# Refining a minibinder against an ankyrin repeat protein

The binder covers a mostly helical surface on its target, an ankyrin repeat protein from Ustilaginomycotina. Tryptophan, isoleucine and proline offer nonpolar footholds beside a polar loop, and several glutamates add negative charge.

Target sequence: MADQEHDDAVHQIDVQNKRLLHAARTDDLELLQEIISSGAFDANHSDGVGRNALHYAAAQQSTQVLPEILNLEIDVDYQDRTNADTPLHAAVSVDIPEGAAGKEVEEIRNWIVNELLEAGADPSIPNKDGDLPADLLSYGTKSRSQLGQDLVARLKRGQAEMHISASDIADDDNDVGDGEGSEGTPSEE

Starting binder, 65 residues: MSYKLQLLELHRAMKERGVERKYYKYVVLYFNKFQDDPEETVKQFLYLKREIEEKGEEFVLYLGQ

Modelled complex:
């Protein structure tokens, strides 16, 4: 009796965890709300390739669910298993179609990156190839537009802000002047 | 303007008017159900939220619409 009830509860959580990733992938806010209301899920669940809900929302441009996923206690910098990509890497890796559809994809990409950064995502985390999210944007045609150039600048500003923040936190020796990245970038504190 | 771009405008309006992140899902669901105009959606949400808070009620009524 008790073993059956425990097995049923574990199975329910496993089902809800798979549904969480599906809701993130398909931008299904109503499904996500059902999962969250159940309470029987792990917000930090990742699949066999190490992607959590935030990776999928970023990669699929899931604009309805992204803010709700960010309201969960989710690791915004979790690195997937295959490439050590963070959700920021996933966000910048989207393909840009030709024409007006491409501009929309770029606007959404830029919005997603900004949401991740505002949630505390660290744009200075390299993937397994040593690439930062800004480096991935610089490859190919992803940064040629004005929107792409603006995003590279935003990511580089975020890198500087993380350096200042880390220096402030860890510092016994940078009490004055606070290190290299602080000049001209006091804003995020 | 496409739905996704309208959603980005909705999000901008929520930030500009100080909607807390915990309420974003309710505003999005309201927008999906009742409004085409993101700015008016946020105004109506804030008005309804204020009315509910003055009564001491919970936000569940808002989701049941």

All structures and binding effects here come from computation rather than measurement. Each design is made from, and compared with, the best one so far, called the parent.

## Ser2Arg

For Ser2Arg, predicted binding to the target is lower. Ser2, just before the binder's first helix, hydrogen-bonds to target Glu104, whereas arginine only grazes it. The short hydroxyl seems better placed than the long, charged side chain, and serine stays.

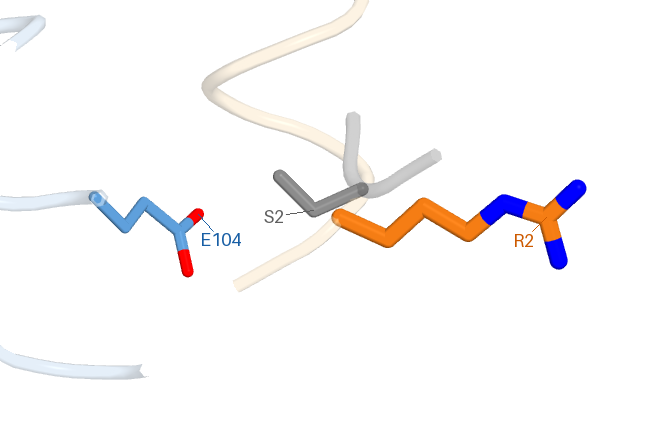
Ser2Arg beside target Glu104, with the old side chain gray, the new one orange and the target residue blue. Each close-up shows one of several predicted models, with close polar atoms joined by dashes; the text counts only contacts that most of the models share.

## Lys4Arg and Gln35Lys

With Lys4Arg and Gln35Lys, the prediction is improved binding relative to the parent. In the first helix, Lys4 hydrogen-bonds to the backbone of target Gln61 and rests against Ile108. Arginine engages both and adds a salt bridge to target Glu104. Binder position 35, in the second helix, makes no lasting contact before or after. The bridge may help, but this comparison cannot separate the replacements. Both carry forward.

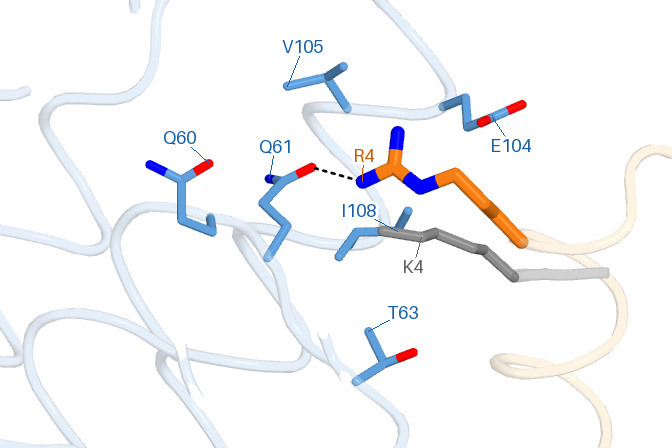
Lys4Arg near target Gln61, Glu104 and Ile108.

## Lys15Arg and Lys35Pro

Against the parent, Lys15Arg with Lys35Pro is predicted to give a much poorer binder. At position 15 in the first helix, either side chain forms salt bridges with target Glu115 and Glu118, and binder position 35 remains unengaged. Binder His11 and Arg21 lose contacts elsewhere. Proline may distort the second helix, but either replacement could be responsible, and neither is kept.

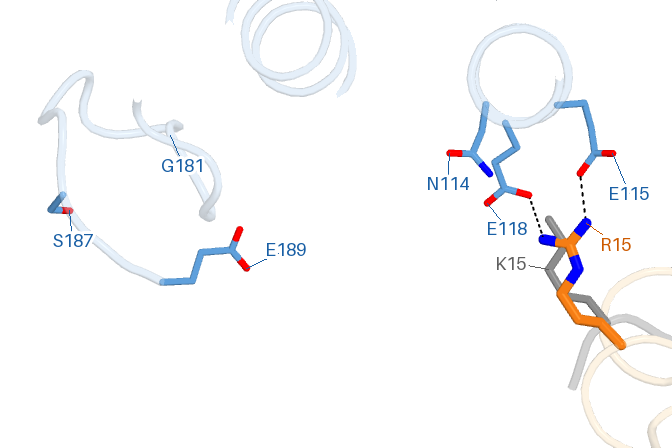
Lys15Arg near target Asn114, Glu115 and Glu118.

## Arg4Lys

The Arg4Lys variant is computed to destabilize binding. Lysine still reaches target Gln61 and Ile108 but gives up the salt bridge to Glu104. Because binder Lys35 is unchanged, this design isolates an advantage for arginine in this parent, plausibly from that bridge. Arg4 stays.

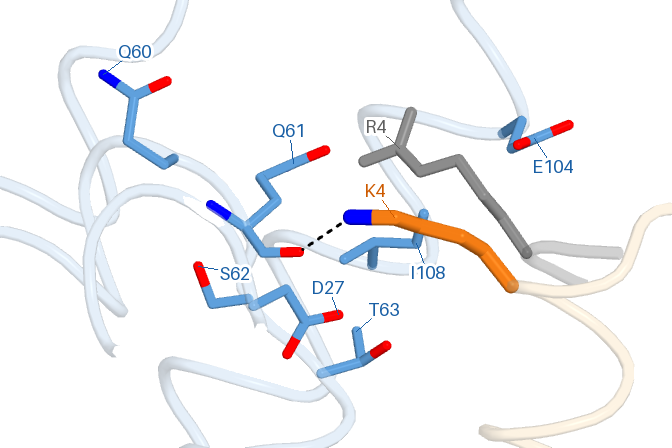
Arg4Lys near target Gln61, Glu104 and Ile108.

## His11Tyr

Introducing His11Tyr is expected to raise binding. Histidine, in the first helix, hydrogen-bonds to the backbone of target Thr63 and lies against Pro67 and Trp111. Tyrosine preserves these interactions and also presses against target Thr63, as binder Leu7 now does. The larger ring probably fills the site better while still donating a hydrogen bond. This design becomes the parent.

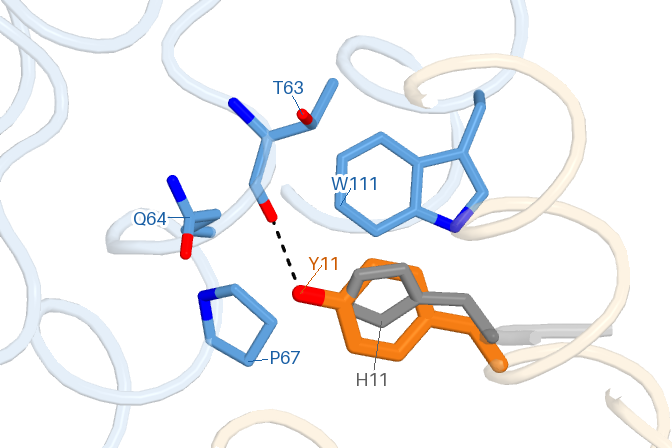
His11Tyr among target Thr63, Gln64, Pro67 and Trp111.

## Leu5Lys

For Leu5Lys, predicted binding is about steady. Leucine, in the first helix, leans on target Glu104 and Glu107. Lysine keeps the former contact and turns the latter into a salt bridge. The cost of drawing charged groups out of water may offset their attraction. The parent retains Leu5.

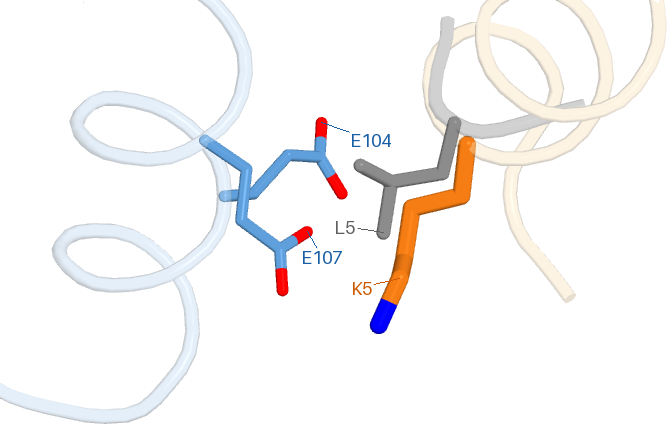
Leu5Lys beside target Glu104 and Glu107.

## Arg4Lys alongside Tyr11

With Arg4Lys, modelled binding now improves relative to the parent. Lysine trades the salt bridge with target Glu104 for a hydrogen bond to the Gln61 backbone, while still touching Ile108. Binder Leu8 and Val28 gain contacts with target Thr63 and Gln64, respectively.

The same replacement is unfavorable alongside binder His11, so its effect depends on the surrounding sequence. The contacts do not clearly explain the reversal, though tyrosine may seat the helix differently. Lys4 carries forward with Tyr11 and Lys35.

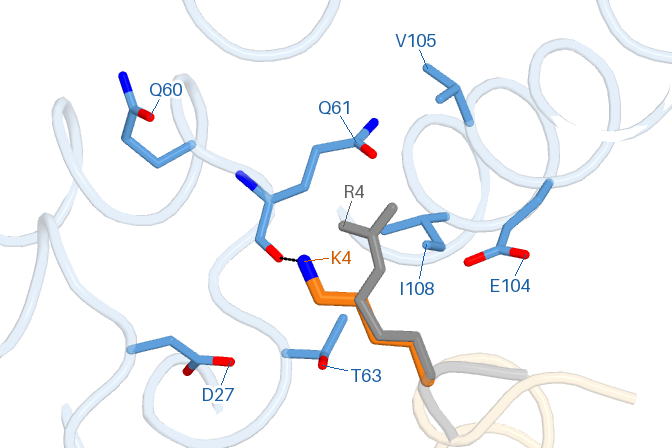
Arg4Lys near target Gln61, Thr63, Glu104 and Ile108.

## Leu5Phe and Leu29Gln

Against the parent, Leu5Phe with Leu29Gln is predicted to make a far poorer binder. Phenylalanine touches the same target glutamates as leucine. In the second helix, binder Leu29 lies against the target's own Leu29 and Glu30, contacts that glutamine exchanges for a hydrogen bond to target Gln33. Lost nonpolar contact, the bulkier ring or both could be responsible. Both replacements are dropped.

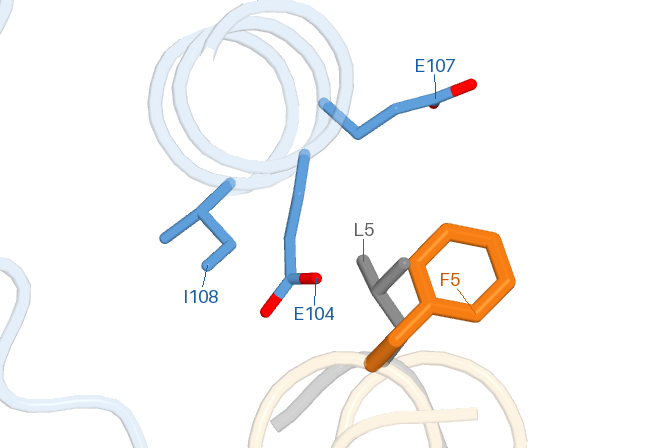
Leu5Phe near target Glu104, Glu107 and Ile108.

## Lys15Arg

On its own, Lys15Arg is computed to be strongly destabilizing for binding. The salt bridges to target Glu115 and Glu118 persist, so the contacts leave the size of the loss unexplained. Arginine's broad, flat tip may fit these carboxylates less well. The earlier loss therefore need not come from proline alone. Lys15 stays.

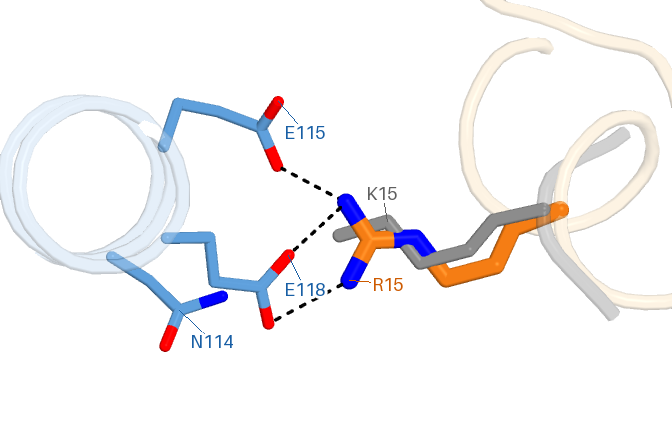
Lys15Arg beside target Asn114, Glu115 and Glu118.

## Lys25Arg

Introducing Lys25Arg is expected to lower binding. From the second helix, arginine keeps lysine's salt bridge to target Glu68 and adds contact with target Leu29 and Gln33, while binder Val28 parts from target Gln64. No clear cause emerges, but touching more of the target does not guarantee a gain. Lysine is retained.

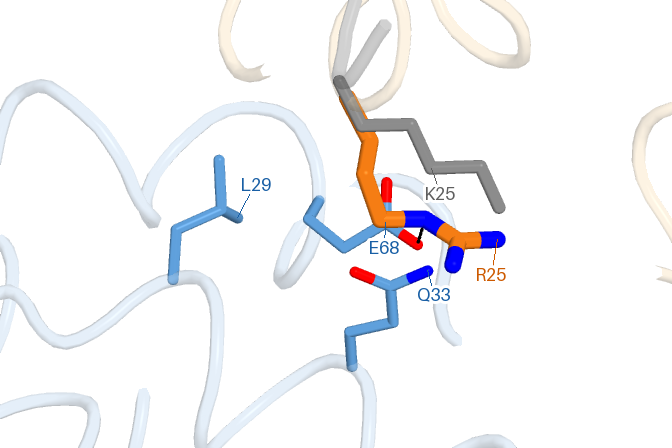
Lys25Arg near target Leu29, Gln33 and Glu68.

## Leu8Phe

For Leu8Phe, predicted binding is much lower. Leucine, in the first helix, nestles among target Thr63, Ile108 and Trp111, whereas phenylalanine contacts only the tryptophan. A rigid ring apparently fits this space less well than a branched side chain, so Leu8 stays.

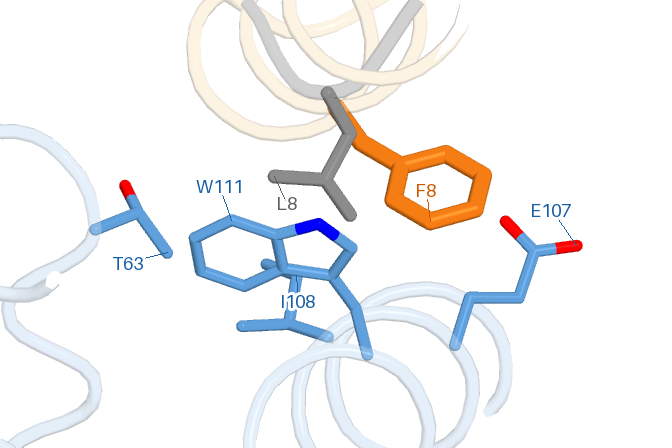
Leu8Phe among target Thr63, Glu107, Ile108 and Trp111.

## Leu7His

With Leu7His, the prediction is greatly weakened binding relative to the parent. Both side chains reach from the first helix to target Thr63 and Gln64, and histidine adds a hydrogen bond to the threonine. Binder Tyr3, however, loses its contact with target Gln64. The new bond may not repay the cost of partly burying a polar ring. Leucine is kept.

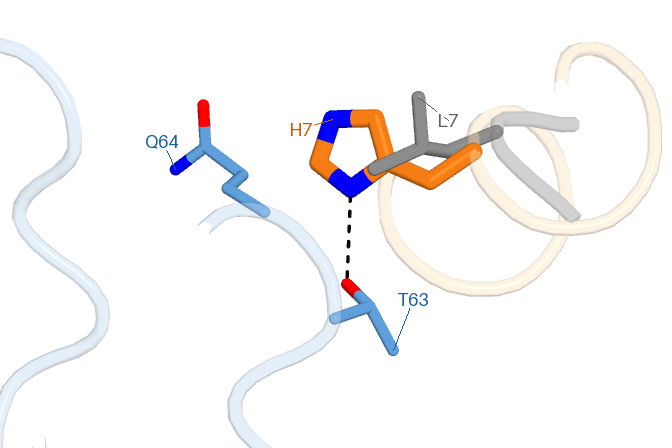
Leu7His beside target Thr63 and Gln64.

## Leu7His and Arg21Tyr

Against the parent, Leu7His with Arg21Tyr is predicted to yield a much poorer binder. Histidine again hydrogen-bonds to target Thr63. In the second helix, Tyr21 preserves arginine's packing against target Pro67, Leu70 and Asn71, but swaps hydrogen bonds to Asn71 and the Leu70 backbone for one to the Pro67 backbone. Since Leu7His is already very costly alone, tyrosine's share is uncertain. Neither carries forward.

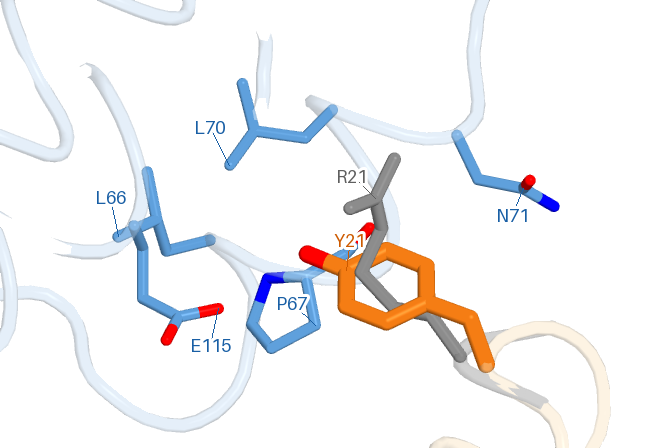
Arg21Tyr near target Pro67, Leu70 and Asn71.

## Tyr11Val

The Tyr11Val variant is computed to destabilize binding severely. Valine still touches target Trp111 but loses Pro67 and Thr63, including the backbone hydrogen bond. It has no side-chain donor and seems too short to span the site as histidine and tyrosine do. Tyr11 stays.

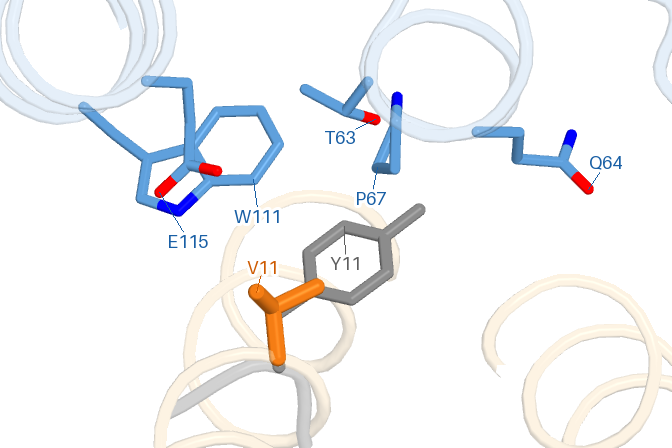
Tyr11Val near target Thr63, Pro67 and Trp111.

## Tyr11Arg and Gly64Leu

Introducing Tyr11Arg with Gly64Leu is expected to lower binding sharply. This binder cannot be placed reliably on the target, so its contacts are unknown. Arginine removes the ring that meets target Thr63, Pro67 and Trp111. Binder Gly64, in the fourth helix, has no lasting target contact, though replacing it could affect the fold. The effects cannot be separated, and both replacements are discarded.

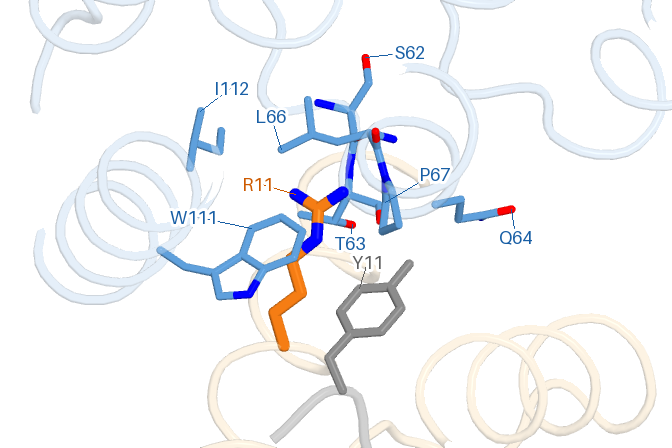
Tyr11Arg laid onto the parent's pose, near target Thr63, Pro67 and Trp111.

## Asn32Arg

For Asn32Arg, predicted binding is far lower. Asparagine, in the second helix, only brushes target Glu30 and Gln64. Arginine forms a salt bridge with that glutamate, while binder Val28 loses contact with target Gln64. The longer side chain may disturb the local fit, although the contacts do not account for so large a loss. Asn32 stays.

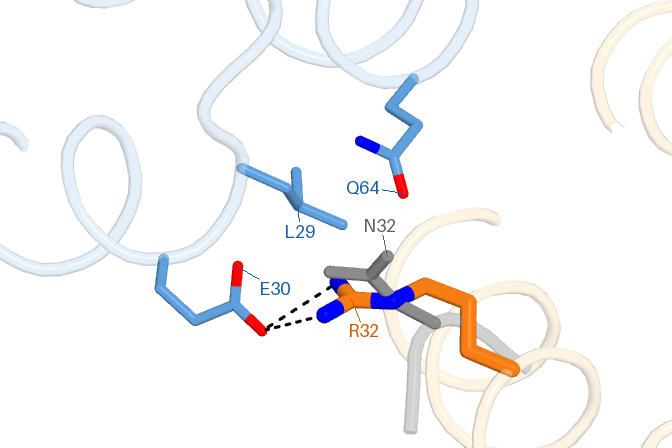
Asn32Arg near target Leu29, Glu30 and Gln64.

## What this target wants from a binder

The best design carries His11Tyr and Gln35Lys, with position 4 returned to lysine. It is predicted to bind far better than the start, and its interface is modelled with confidence.

Final binder: MSYKLQLLELYRAMKERGVERKYYKYVVLYFNKFKDDPEETVKQFLYLKREIEEKGEEFVLYLGQ

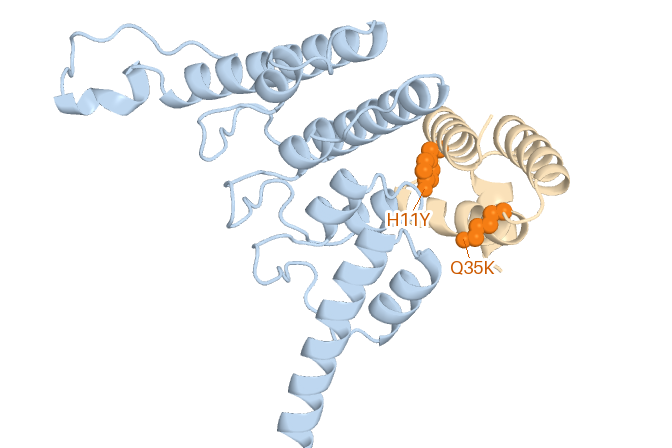
The final complex, with the target pale blue, the binder pale orange and the side chains that differ from the start as orange spheres.

The predictions favor a first helix with leucines at positions 7 and 8 and a hydrogen-bonding ring, preferably tyrosine, at 11. Together these cover target Thr63, Gln64, Pro67, Ile108 and Trp111. Around them, binder Ser2 suits target Glu104, and lysine is favored over arginine at binder positions 15 and 25, facing target glutamates.

Binder position 5 accepts leucine or lysine, while the choice between lysine and arginine at 4 depends on the residue at 11. Binder Arg21 supplies hydrogen bonds and binder Leu29 supplies packing, though neither is tested alone. Binder Lys35 has no demonstrated role at the interface.

The predictions argue against histidine at binder position 7, phenylalanine at 8, valine at 11 and arginine at 2 or 32. On this acidic surface, an added salt bridge or hydrogen bond appears to help only when the side chain also fits.